# Designing an antibody Fv against ribosomal protein uS8

The target is small ribosomal subunit protein uS8 from Rhodopseudomonas palustris.

Target sequence: MSTHDPISDLITRIRNAQMRSKSKVSTPGSRMRASVLEVLKSEGYIRGYASVEHPSGRSELEIELKYFDGEPVIREIERVSRPGRRVYASVKNLPRVNNGLGISVLSTPKGIMADHDARDANVGGEVLFTVF

Starting Fv, with each chain numbered sequentially: VH: QITLKESGPTLVKPTQTLTLTCTFSGFSLSDKNMVISWIRQPPGKALEWLALITHSDDTANNPSLKSRLTVTKDTSKNQVVLTMTNMDPVDTATYYCARIEPFDVFLYWGQGTLVTVSS VL: DIQMTQSPSSLSTSVGDRVTITCRASQGIRRFLAWYQQKPGKAPKLLIYEASKLRSGVASRFSGSGSGTDFTFTISSLQPEDVATYFCQQHLGGTFTFGQGTKLEIK

In silico complex, binder last:
């Protein structure tokens, strides 16, 4: 498929793998995807991820999914900003997700980060997605 | 292995400020999805959620008590502190701290501490 | 503010009987509901989460069902150790409300 929304693709792959109770899921390798996965790992939504090289020369990121009692810890993961409709927030206008029990993931001039890290760094950016 | 324990005064006079400390062990706040909450239960009555604090210092208070509650943490001591102002006899309850788990449930609880508010 | 109304307030029945307890939310809460058991002088123990998911290590005689506003908790065959108070908890939007409890006794 020729989609140019790699974040939506990543989110869909994670959601589908969790619905099938998979321990791992793969996504095409890229710096953007790795940065997003690093936020999900550090925020405790996945166990980790690793680069995998294929014989074709393509690299992938293999994501280790996280479960509580056999249930996926990512309950909801929702795309916010899309190529056809970008969404930006300043630090002042960046709402908390479920009283801080969830996060927004932003693309900022200082990198891709969770909403609480963006507030600490006093930067706004594009709101990529929320996770809860 | 995982434990939480409430400590603080058991008797408080009306109008005074209550300060309770939750000390926990068997886990670290280095896990960024850790959330600690305070809950109380008046004798013979329903549980009432008070407040929460996240690893990133996000806080939320029960709207009915919002101006009376402050929650802070000391990560180096594995402690979370509840401050509740202007205590009244109706605030007599067992106060618990608990860890919020995935799916926003309370799996690990302290033993609770009874706080009595009377003259 | 989401209120949880629990029924009945108390129940007395025999070992081996089926027990049914209900919770009704004042607005839709999807499946964001948990059930707890509390014995006198003890902190609550989680039994059911997400309306119907059994917590690991909890006996299979406990179950839950429902979504939206109406939720049911069931003990398929009451055991002596099940004497306790049972209550529900909602968590929609990162706020928490508890049912007032159902005291369960054996005749």
């Amino acid at each position: 498929m020729s989609t140019h929304d790699p974040i939506s693709d990543l989110i869909t792959r994670i959601r589908n793998a969790q619905m099938r109770s998979k321990s791992k899921v793969s996504t095409p390798g890229s710096r953007m995807r790795a940065s997003v996965l690093e936020v999900l790992k550090s925020e405790g939504y996945i166990r980790g991820y690793a680069s995998v090289e294929h014989p074709s020369g393509r690299s992938e990121l293999e994501i280790e999914l996280k479960y509580f009692d056999g249930e996926p810890v990512i309950r909801e993961i929702e795309r916010v900003s899309r190529p056809g409709r970008r969404v930006y927030a300043s630090v002042k206008n960046l709402p908390r997700v479920n009283n801080g029990l969830g996060i927004s993931v932003l693309s900022t001039p200082k990198g891709i980060m969770a909403d609480h890290d963006a507030r600490d760094a006093n930067v706004g950016g594009e709101v990529l997605f929320t996770v809860f | 292995q995982i434990t939480l324990k409430e400590s603080g005064p058991t008797l408080v006079k009306p109008t005074q400020t209550l300060t309770l400390t939750c000390t926990f062990s068997g886990f670290s706040l280095s896990d960024k999805n850790m959330v600690i909450s305070w809950i109380r239960q008046p004798p013979g009555k329903a549980l009432e959620w008070l407040a929460l604090i996240t690893h990133s210092d996000d806080t939320a208070n029960n709207p009915s008590l919002k101006s009376r509650l402050t929650v802070t943490k000391d990560t180096s001591k594995n402690q979370v502190v509840l401050t509740m102002t202007n205590m009244d006899p109706v605030d007599t309850a067992t106060y618990y701290c608990a860890r919020i788990e995935p799916f926003d449930v309370f799996l690990y609880w302290g033993q609770g501490t009874l706080v009595t508010v009377s003259s | 503010d989401i209120q949880m109304t629990q029924s009945p307030s108390s129940l007395s029945t025999s070992v081996g009987d089926r027990v049914t307890i209900t919770c009704r939310a004042s607005q839709g809460i999807r499946r964001f509901l948990a059930w707890y058991q509390q014995k006198p002088g003890k902190a609550p123990k989680l039994l059911i989460y997400e309306a119907s998911k059994l917590r690991s290590g909890v006996a299979s005689r406990f179950s839950g069902s429902g979504s939206g506003t109406d939720f049911t908790f069931t003990i398929s065959s009451l055991q002596p150790e099940d004497v306790a108070t049972y209550f529900c908890q909602q968590h929609l939007g990162g706020t928490f409300t508890f049912g007032q409890g159902t005291k369960l006794e054996i005749k």

All structures and binding effects described here are predicted by computation, and none has been measured in a laboratory.

## 1. Heavy T54V/F103Y and light F96L

If we make heavy T54V/F103Y and light F96L, do we lose affinity? Yes, predicted affinity falls sharply, and the starting design remains our baseline.

In that design, heavy T54 rests against target G100, light F96 against target L101, and heavy F103 against target F68, E71 and R75. The variant cannot be placed reliably on the target, so we cannot tell which of these modest changes does the damage.

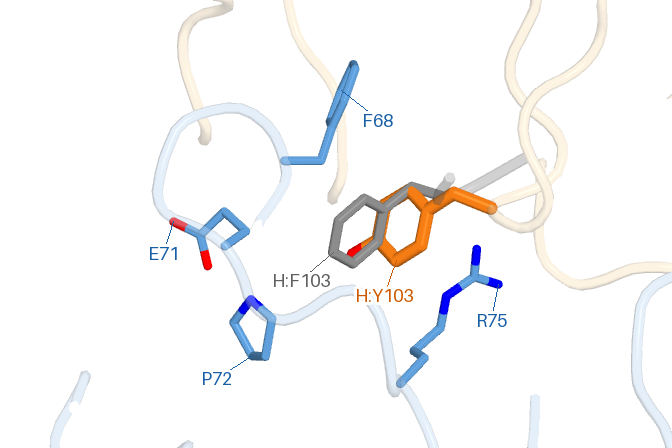
Heavy F103Y overlaid on the baseline pose near target F68, E71, P72 and R75, with the old side chain gray, the new one orange and the target's residues blue. These views use one predicted model apiece and draw its polar contacts as dashes; a bond that most other predictions lack is treated as absent in the text.

## 2. Heavy P102E and light F32Y

Is binding preserved, improved or reduced following heavy P102E and light F32Y? Greatly reduced, the prediction says, so neither is kept.

Heavy P102 in CDR-H3 sits against target F68 and V73, while light F32 meets target R75 and F132. No dependable structure emerges for the variant, but a charged glutamate plausibly suits the proline's hydrophobic patch poorly.

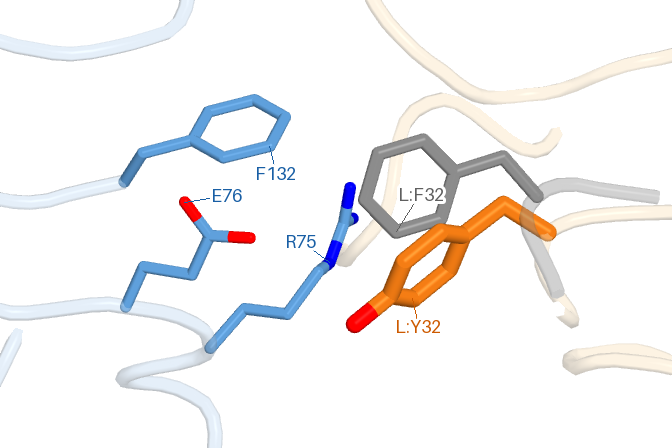
Light F32Y overlaid on the baseline pose beside target R75, E76 and F132.

## 3. Heavy D58S/F103L and light K53S

Assuming heavy D58S/F103L with light K53S were built, would it beat the baseline? Probably not; it is predicted to fall far short, and we set it aside.

Heavy D58 forms a salt bridge with target R96, as light K53 does with target E71. Short, neutral serines cannot supply those charges, which may explain the loss. However, heavy F103 also gives up its ring beside target F68, and the new binding geometry is uncertain.

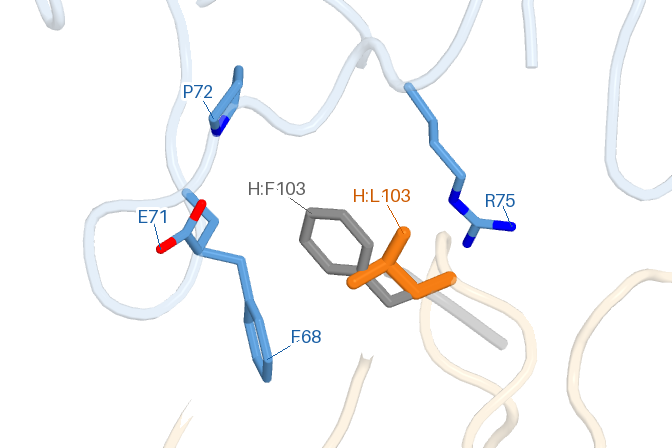
Heavy F103L overlaid on the baseline pose beside target F68, E71, P72 and R75.

## 4. Light K53S/G93K

Does light K53S/G93K hurt or help? It hurts predicted binding badly, and the baseline stands.

Light K53 again surrenders the charge that pairs with target E71. Light G93, which only grazes target N98 and N99, becomes a long lysine. Without a trustworthy structure we cannot separate the two, though the missing salt bridge is a recurring suspect.

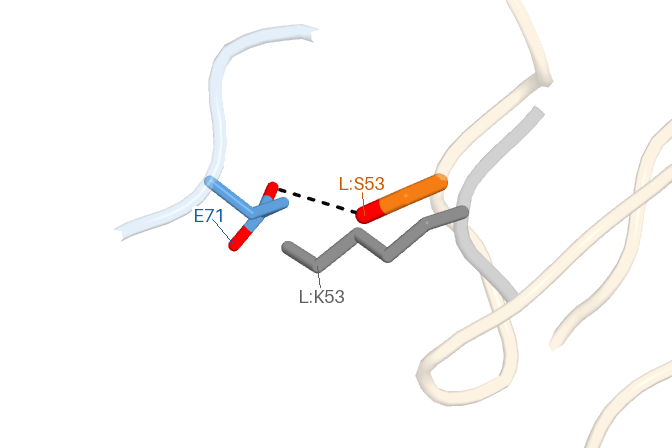
Light K53S beside target E71.

## 5. Heavy L107E and light F32L/H91Q

Do we lose affinity with heavy L107E and light F32L/H91Q? Yes, computed affinity drops steeply, so we discard them.

In the baseline, heavy L107 leans on target F68, light F32 covers target R75 and F132, and light H91 just reaches target R75. The variant's placement is unresolved. Putting an acid beside target F68, as in step 2, could be costly, as could removing the ring of light F32.

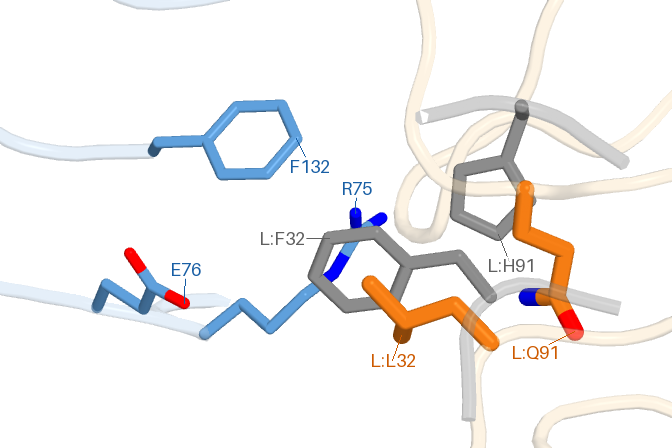
Light F32L/H91Q overlaid on the baseline pose near target R75, E76 and F132.

## 6. Light T95V/F96Y

Does light T95V/F96Y preserve, improve or reduce binding? It reduces modelled binding, leaving the baseline unchanged.

Within CDR-L3, light T95 hardly meets target N99, whereas light F96 lies on target L101. Tyrosine's polar hydroxyl may be unwelcome next to that leucine, but there is no reliable structure in which to check.

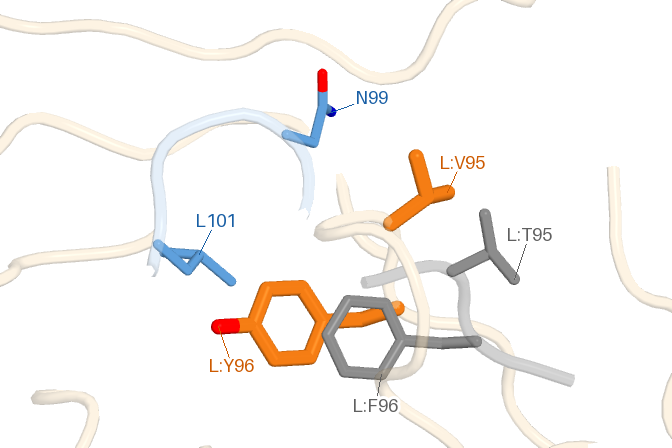
Light T95V/F96Y beside target N99 and L101.

## 7. Heavy F103L/D104F and light F32Y

Would a variant with heavy F103L/D104F and light F32Y outbind the baseline? Most likely, yes: predicted binding improves, and this becomes the new baseline.

Heavy D104F trades a salt bridge with target R75 for packing against target R75, L101 and F132. Heavy L103 still touches target F68 and E71, and light Y32 stays on target R75. Elsewhere, light Y49 leaves target F68 and hydrogen-bonds to target D69.

Covering nonpolar surface with a ring may be worth more here than the charge pair, although no mutation is isolated. Notice that heavy F103L and light F32Y both appeared in earlier losses: a poor combination does not condemn each member.

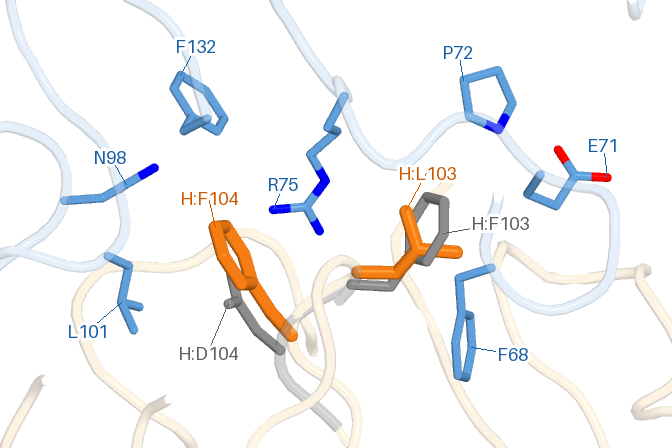
Heavy F103L/D104F among target F68, E71, P72, R75, N98, L101 and F132.

## 8. Heavy L52V and light Y49R/K53N

Do heavy L52V and light Y49R/K53N help or hurt? They hurt computed binding severely and are dropped.

The shorter heavy V52 no longer holds target L101. Light R49 gains a salt bridge with target D69, but light N53 offers target E71 only a hydrogen bond in place of a charge pair. Light R55 and S56 also lose contacts with target D69, and heavy L107 leaves target F68. The new salt bridge apparently cannot repay these losses.

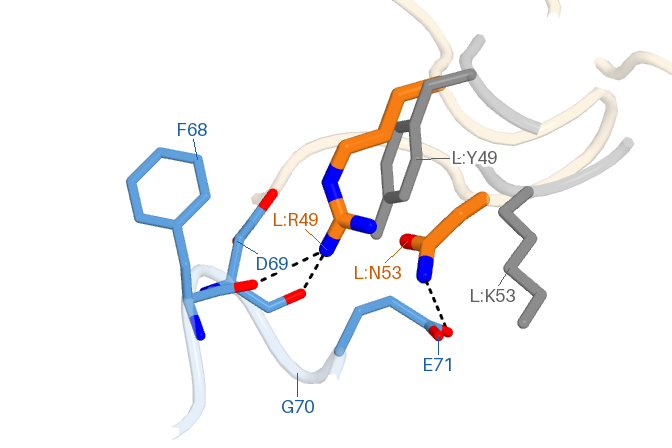
Light Y49R/K53N beside target F68, D69, G70 and E71.

## 9. Heavy D58S/F104H and light K53S

If we make heavy D58S/F104H and light K53S, does affinity fall? Yes, it is predicted to fall a long way, so the step 7 baseline holds.

The serines again remove the partners of target R96 and E71. Histidine is also smaller and more polar than heavy F104, and probably a poorer match for target L101 and F132. This is inferred from the old contacts, since the variant has no convincing bound arrangement.

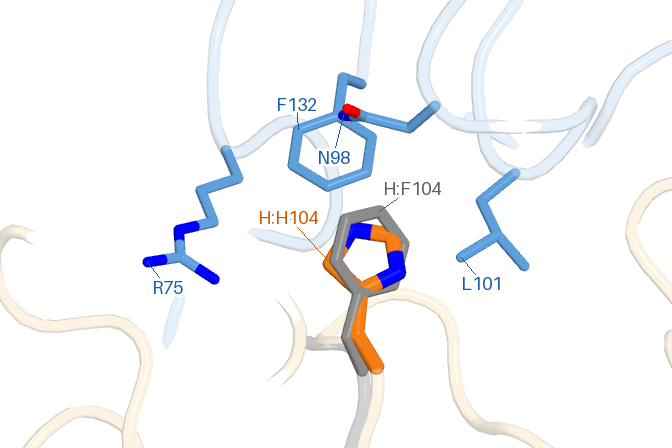
Heavy F104H near target R75, N98, L101 and F132.

## 10. Heavy N33R and light R30K

Is binding preserved, improved or reduced after heavy N33R and light R30K? Improved in the prediction, and both join the baseline.

Heavy N33 in CDR-H1 only skims target E43 and G44, while the longer arginine lies against target E43. Light K30 retains the salt bridge with target E76, and heavy L103 gains a backbone hydrogen bond to target R75. Extra reach and positive charge near the acidic target E43 are a plausible explanation.

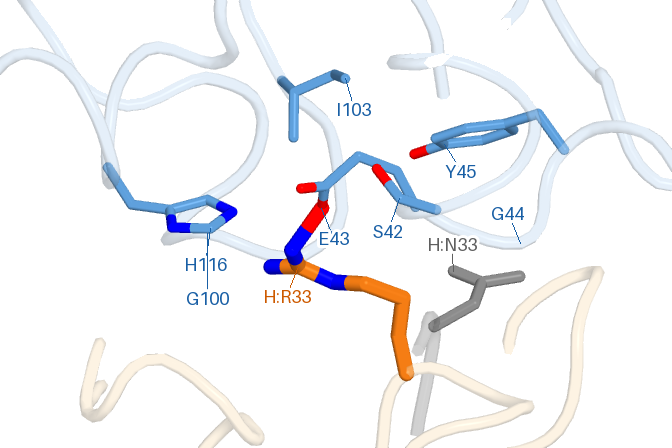
Heavy N33R with target S42, E43, G44, Y45, G100, I103 and H116.

## 11. Heavy R33Y and light F96I

If heavy R33Y with light F96I were built, would it beat the baseline? Probably not; expected binding is far weaker, so neither carries forward.

Heavy Y33 rests on target G44 instead of E43, and light I96 loses steady contact with target L101. New interactions, including a salt bridge from light E50 to target R75, seem unable to compensate. Leucine, tyrosine and isoleucine have now each replaced light F96 in a losing combination.

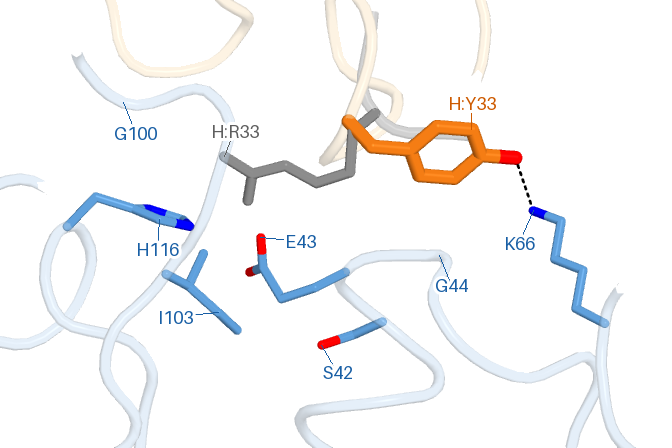
Heavy R33Y with target S42, E43, G44, K66, G100, I103 and H116.

## 12. Heavy H55Y and light H91S

Does pairing heavy H55Y with light H91S hurt or help? It helps predicted binding, and we keep both.

Heavy H55 scarcely reaches target H116, whereas tyrosine packs against it and hydrogen-bonds to target E43. The small light S91 retains a backbone hydrogen bond to target R75. Light Y32 now hydrogen-bonds to target E76, and light E50 exchanges a like-charge approach to target E71 for a salt bridge with target R75. Either site could account for the gain.

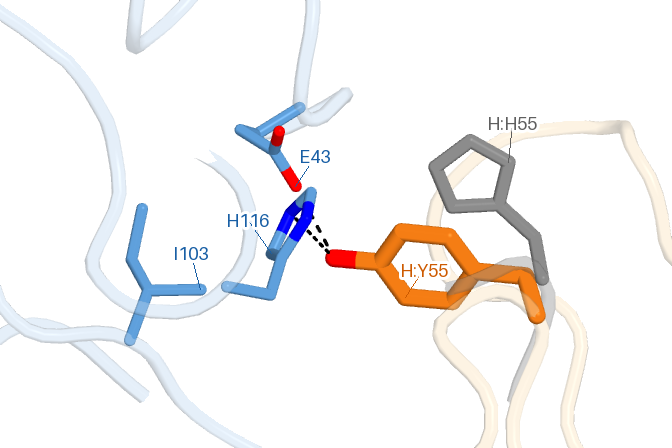
Heavy H55Y beside target E43, I103 and H116.

## 13. Heavy L52Y and light Y32R/K53H

Do heavy L52Y and light Y32R/K53H cost us affinity? Yes, modelled affinity plunges, and we stay with step 12.

The variant's position is uncertain, but each mutation carries a risk. Tyrosine may crowd the spot where heavy L52 meets target L101. Light Y32R brings positive charge toward target R75, and the mostly neutral light H53 is an unlikely salt-bridge partner for target E71.

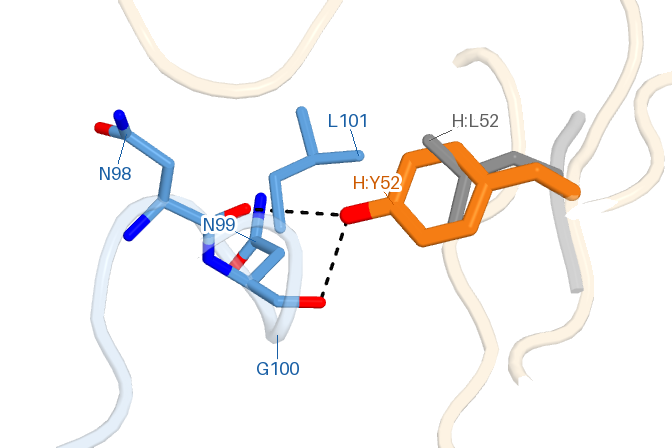
Heavy L52Y near target N98, N99, G100 and L101.

## 14. Heavy V35Y/T54F and light G93K

Do heavy V35Y/T54F and light G93K leave binding preserved, improved or reduced? Improved, by computation, and all three enter the baseline.

Heavy Y35 maintains contact with target L101, while heavy F54 covers target G100 and L101, where threonine met only the glycine. Light K93 stays peripheral. Heavy D31 and R33 gain salt bridges with target K66 and E43 respectively, though heavy Y55 loses its hydrogen bond to the latter. Fuller packing and better charge pairing may both contribute.

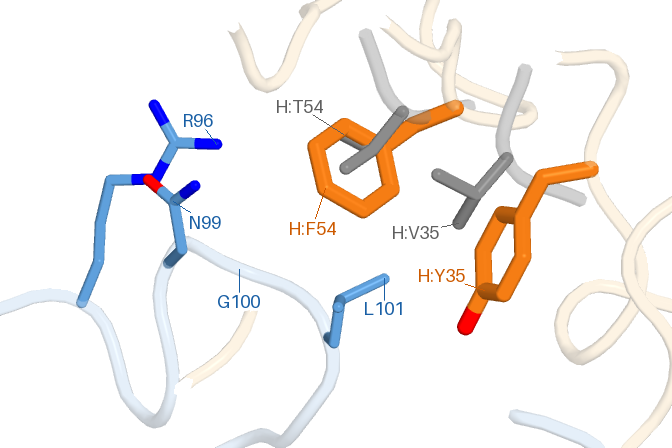
Heavy V35Y/T54F beside target R96, N99, G100 and L101.

## 15. Heavy Y35F and light Y32G/S91F

Would heavy Y35F with light Y32G/S91F bind better than the baseline? Probably not; it is predicted to fall short and is left behind.

Heavy F35 still meets target L101. Light F91 reaches target L101 and F132 but sacrifices serine's hydrogen bonding to target R75. Light G32 gives up tyrosine's packing on target R75, E76 and F132, along with its hydrogen bond to the glutamate. The new ring seemingly cannot replace this network.

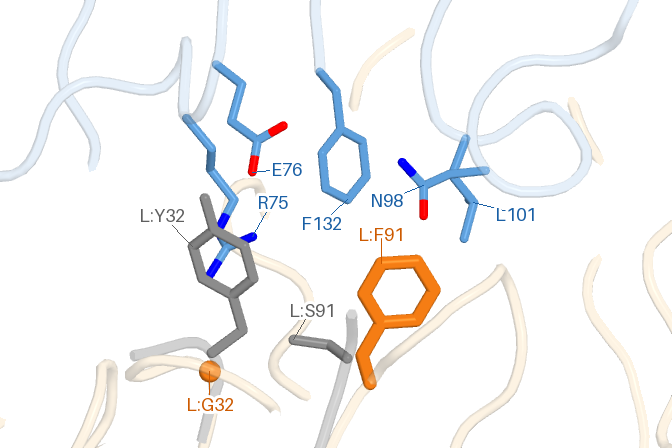
Light Y32G/S91F among target R75, E76, N98, L101 and F132.

## 16. Light Y32F/G94L/F96H

Does light Y32F/G94L/F96H help or hurt? It hurts modelled binding, so the baseline stays.

Light F32 preserves the packing but lacks the hydroxyl that bonds to target E76. Light L94 gains contact with target L101, yet light H96 only brushes that leucine, and heavy Y35 and L52 come away from it. Both the lost hydrogen bond and the looser hydrophobic cluster could matter.

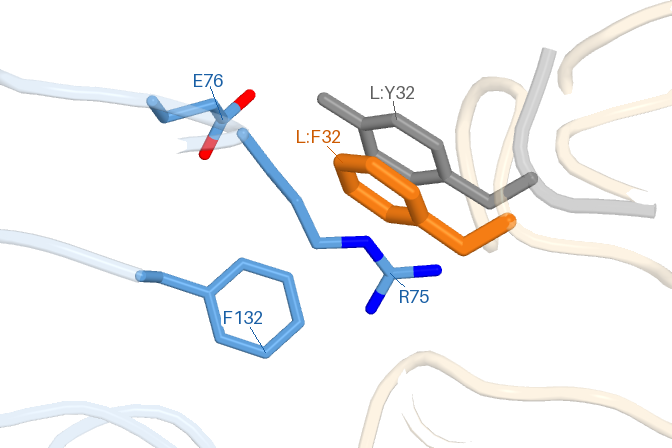
Light Y32F beside target R75, E76 and F132.

## 17. Heavy F54Y/V105W

If we make heavy F54Y/V105W, do we lose affinity? Yes, predicted affinity falls heavily, and neither mutation is kept.

Heavy Y54 hydrogen-bonds to the backbone of target N99 and G100 but stops covering target L101. Heavy W105 touches target F68, as valine did. The salt bridges from heavy D31 and R33 disappear, suggesting that the larger side chains disturb the wider fit.

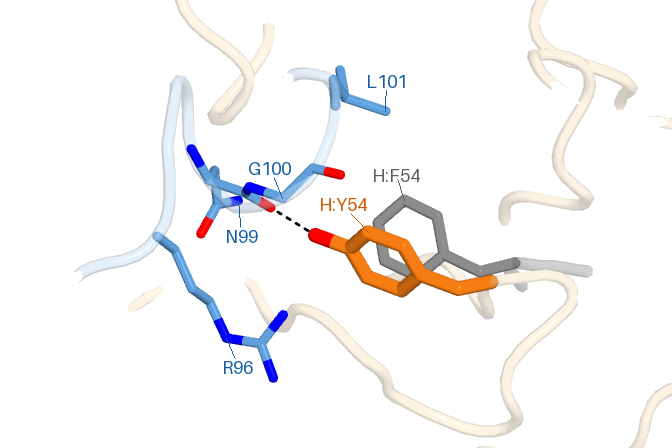
Heavy F54Y near target R96, N99, G100 and L101.

## What this target wants from a binder

The best design is the step 14 baseline, predicted to bind far better than the start. It carries heavy N33R/V35Y/T54F/H55Y/F103L/D104F and light R30K/F32Y/H91S/G93K.

Final sequence: VH: QITLKESGPTLVKPTQTLTLTCTFSGFSLSDKRMYISWIRQPPGKALEWLALIFYSDDTANNPSLKSRLTVTKDTSKNQVVLTMTNMDPVDTATYYCARIEPLFVFLYWGQGTLVTVSS VL: DIQMTQSPSSLSTSVGDRVTITCRASQGIKRYLAWYQQKPGKAPKLLIYEASKLRSGVASRFSGSGSGTDFTFTISSLQPEDVATYFCQQSLKGTFTFGQGTKLEIK

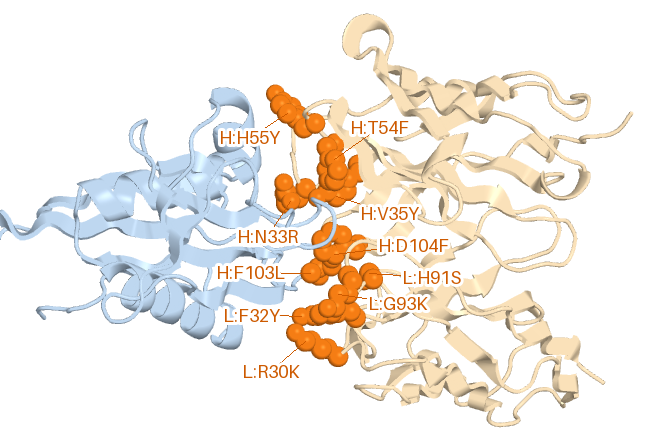
The whole final complex, with the target pale blue, the binder pale orange and side chains that differ from the start as orange spheres.

The predictions favor hydrophobic cover for two target loop residues. Target L101 is enclosed by heavy Y35, L52, F54 and F104 and light F96, while target F68 meets heavy P102, V105 and L107. Target R75 suits a mixture: packing from heavy L103 and F104 and light Y32, hydrogen bonding from the small light S91, and negative charge from light E50. Tyrosine at light 32 also offers target E76 a hydroxyl.

Around these sites, the predictions favor complementary charges. Heavy K32 and R33 pair with target E43, and heavy D31 and D58 with target K66 and R96. Light K30, K53 and R55 pair with target E76, E71 and D69 respectively.

They disfavor replacing light F96 or heavy L52, neutralizing light K53 or heavy D58, removing the ring at light 32, and putting acids at heavy 102 or 107. Because every step combines mutations, these are patterns rather than isolated effects. Overall, the predictions favor adding contacts while keeping target L101 enclosed and the surrounding salt bridges intact.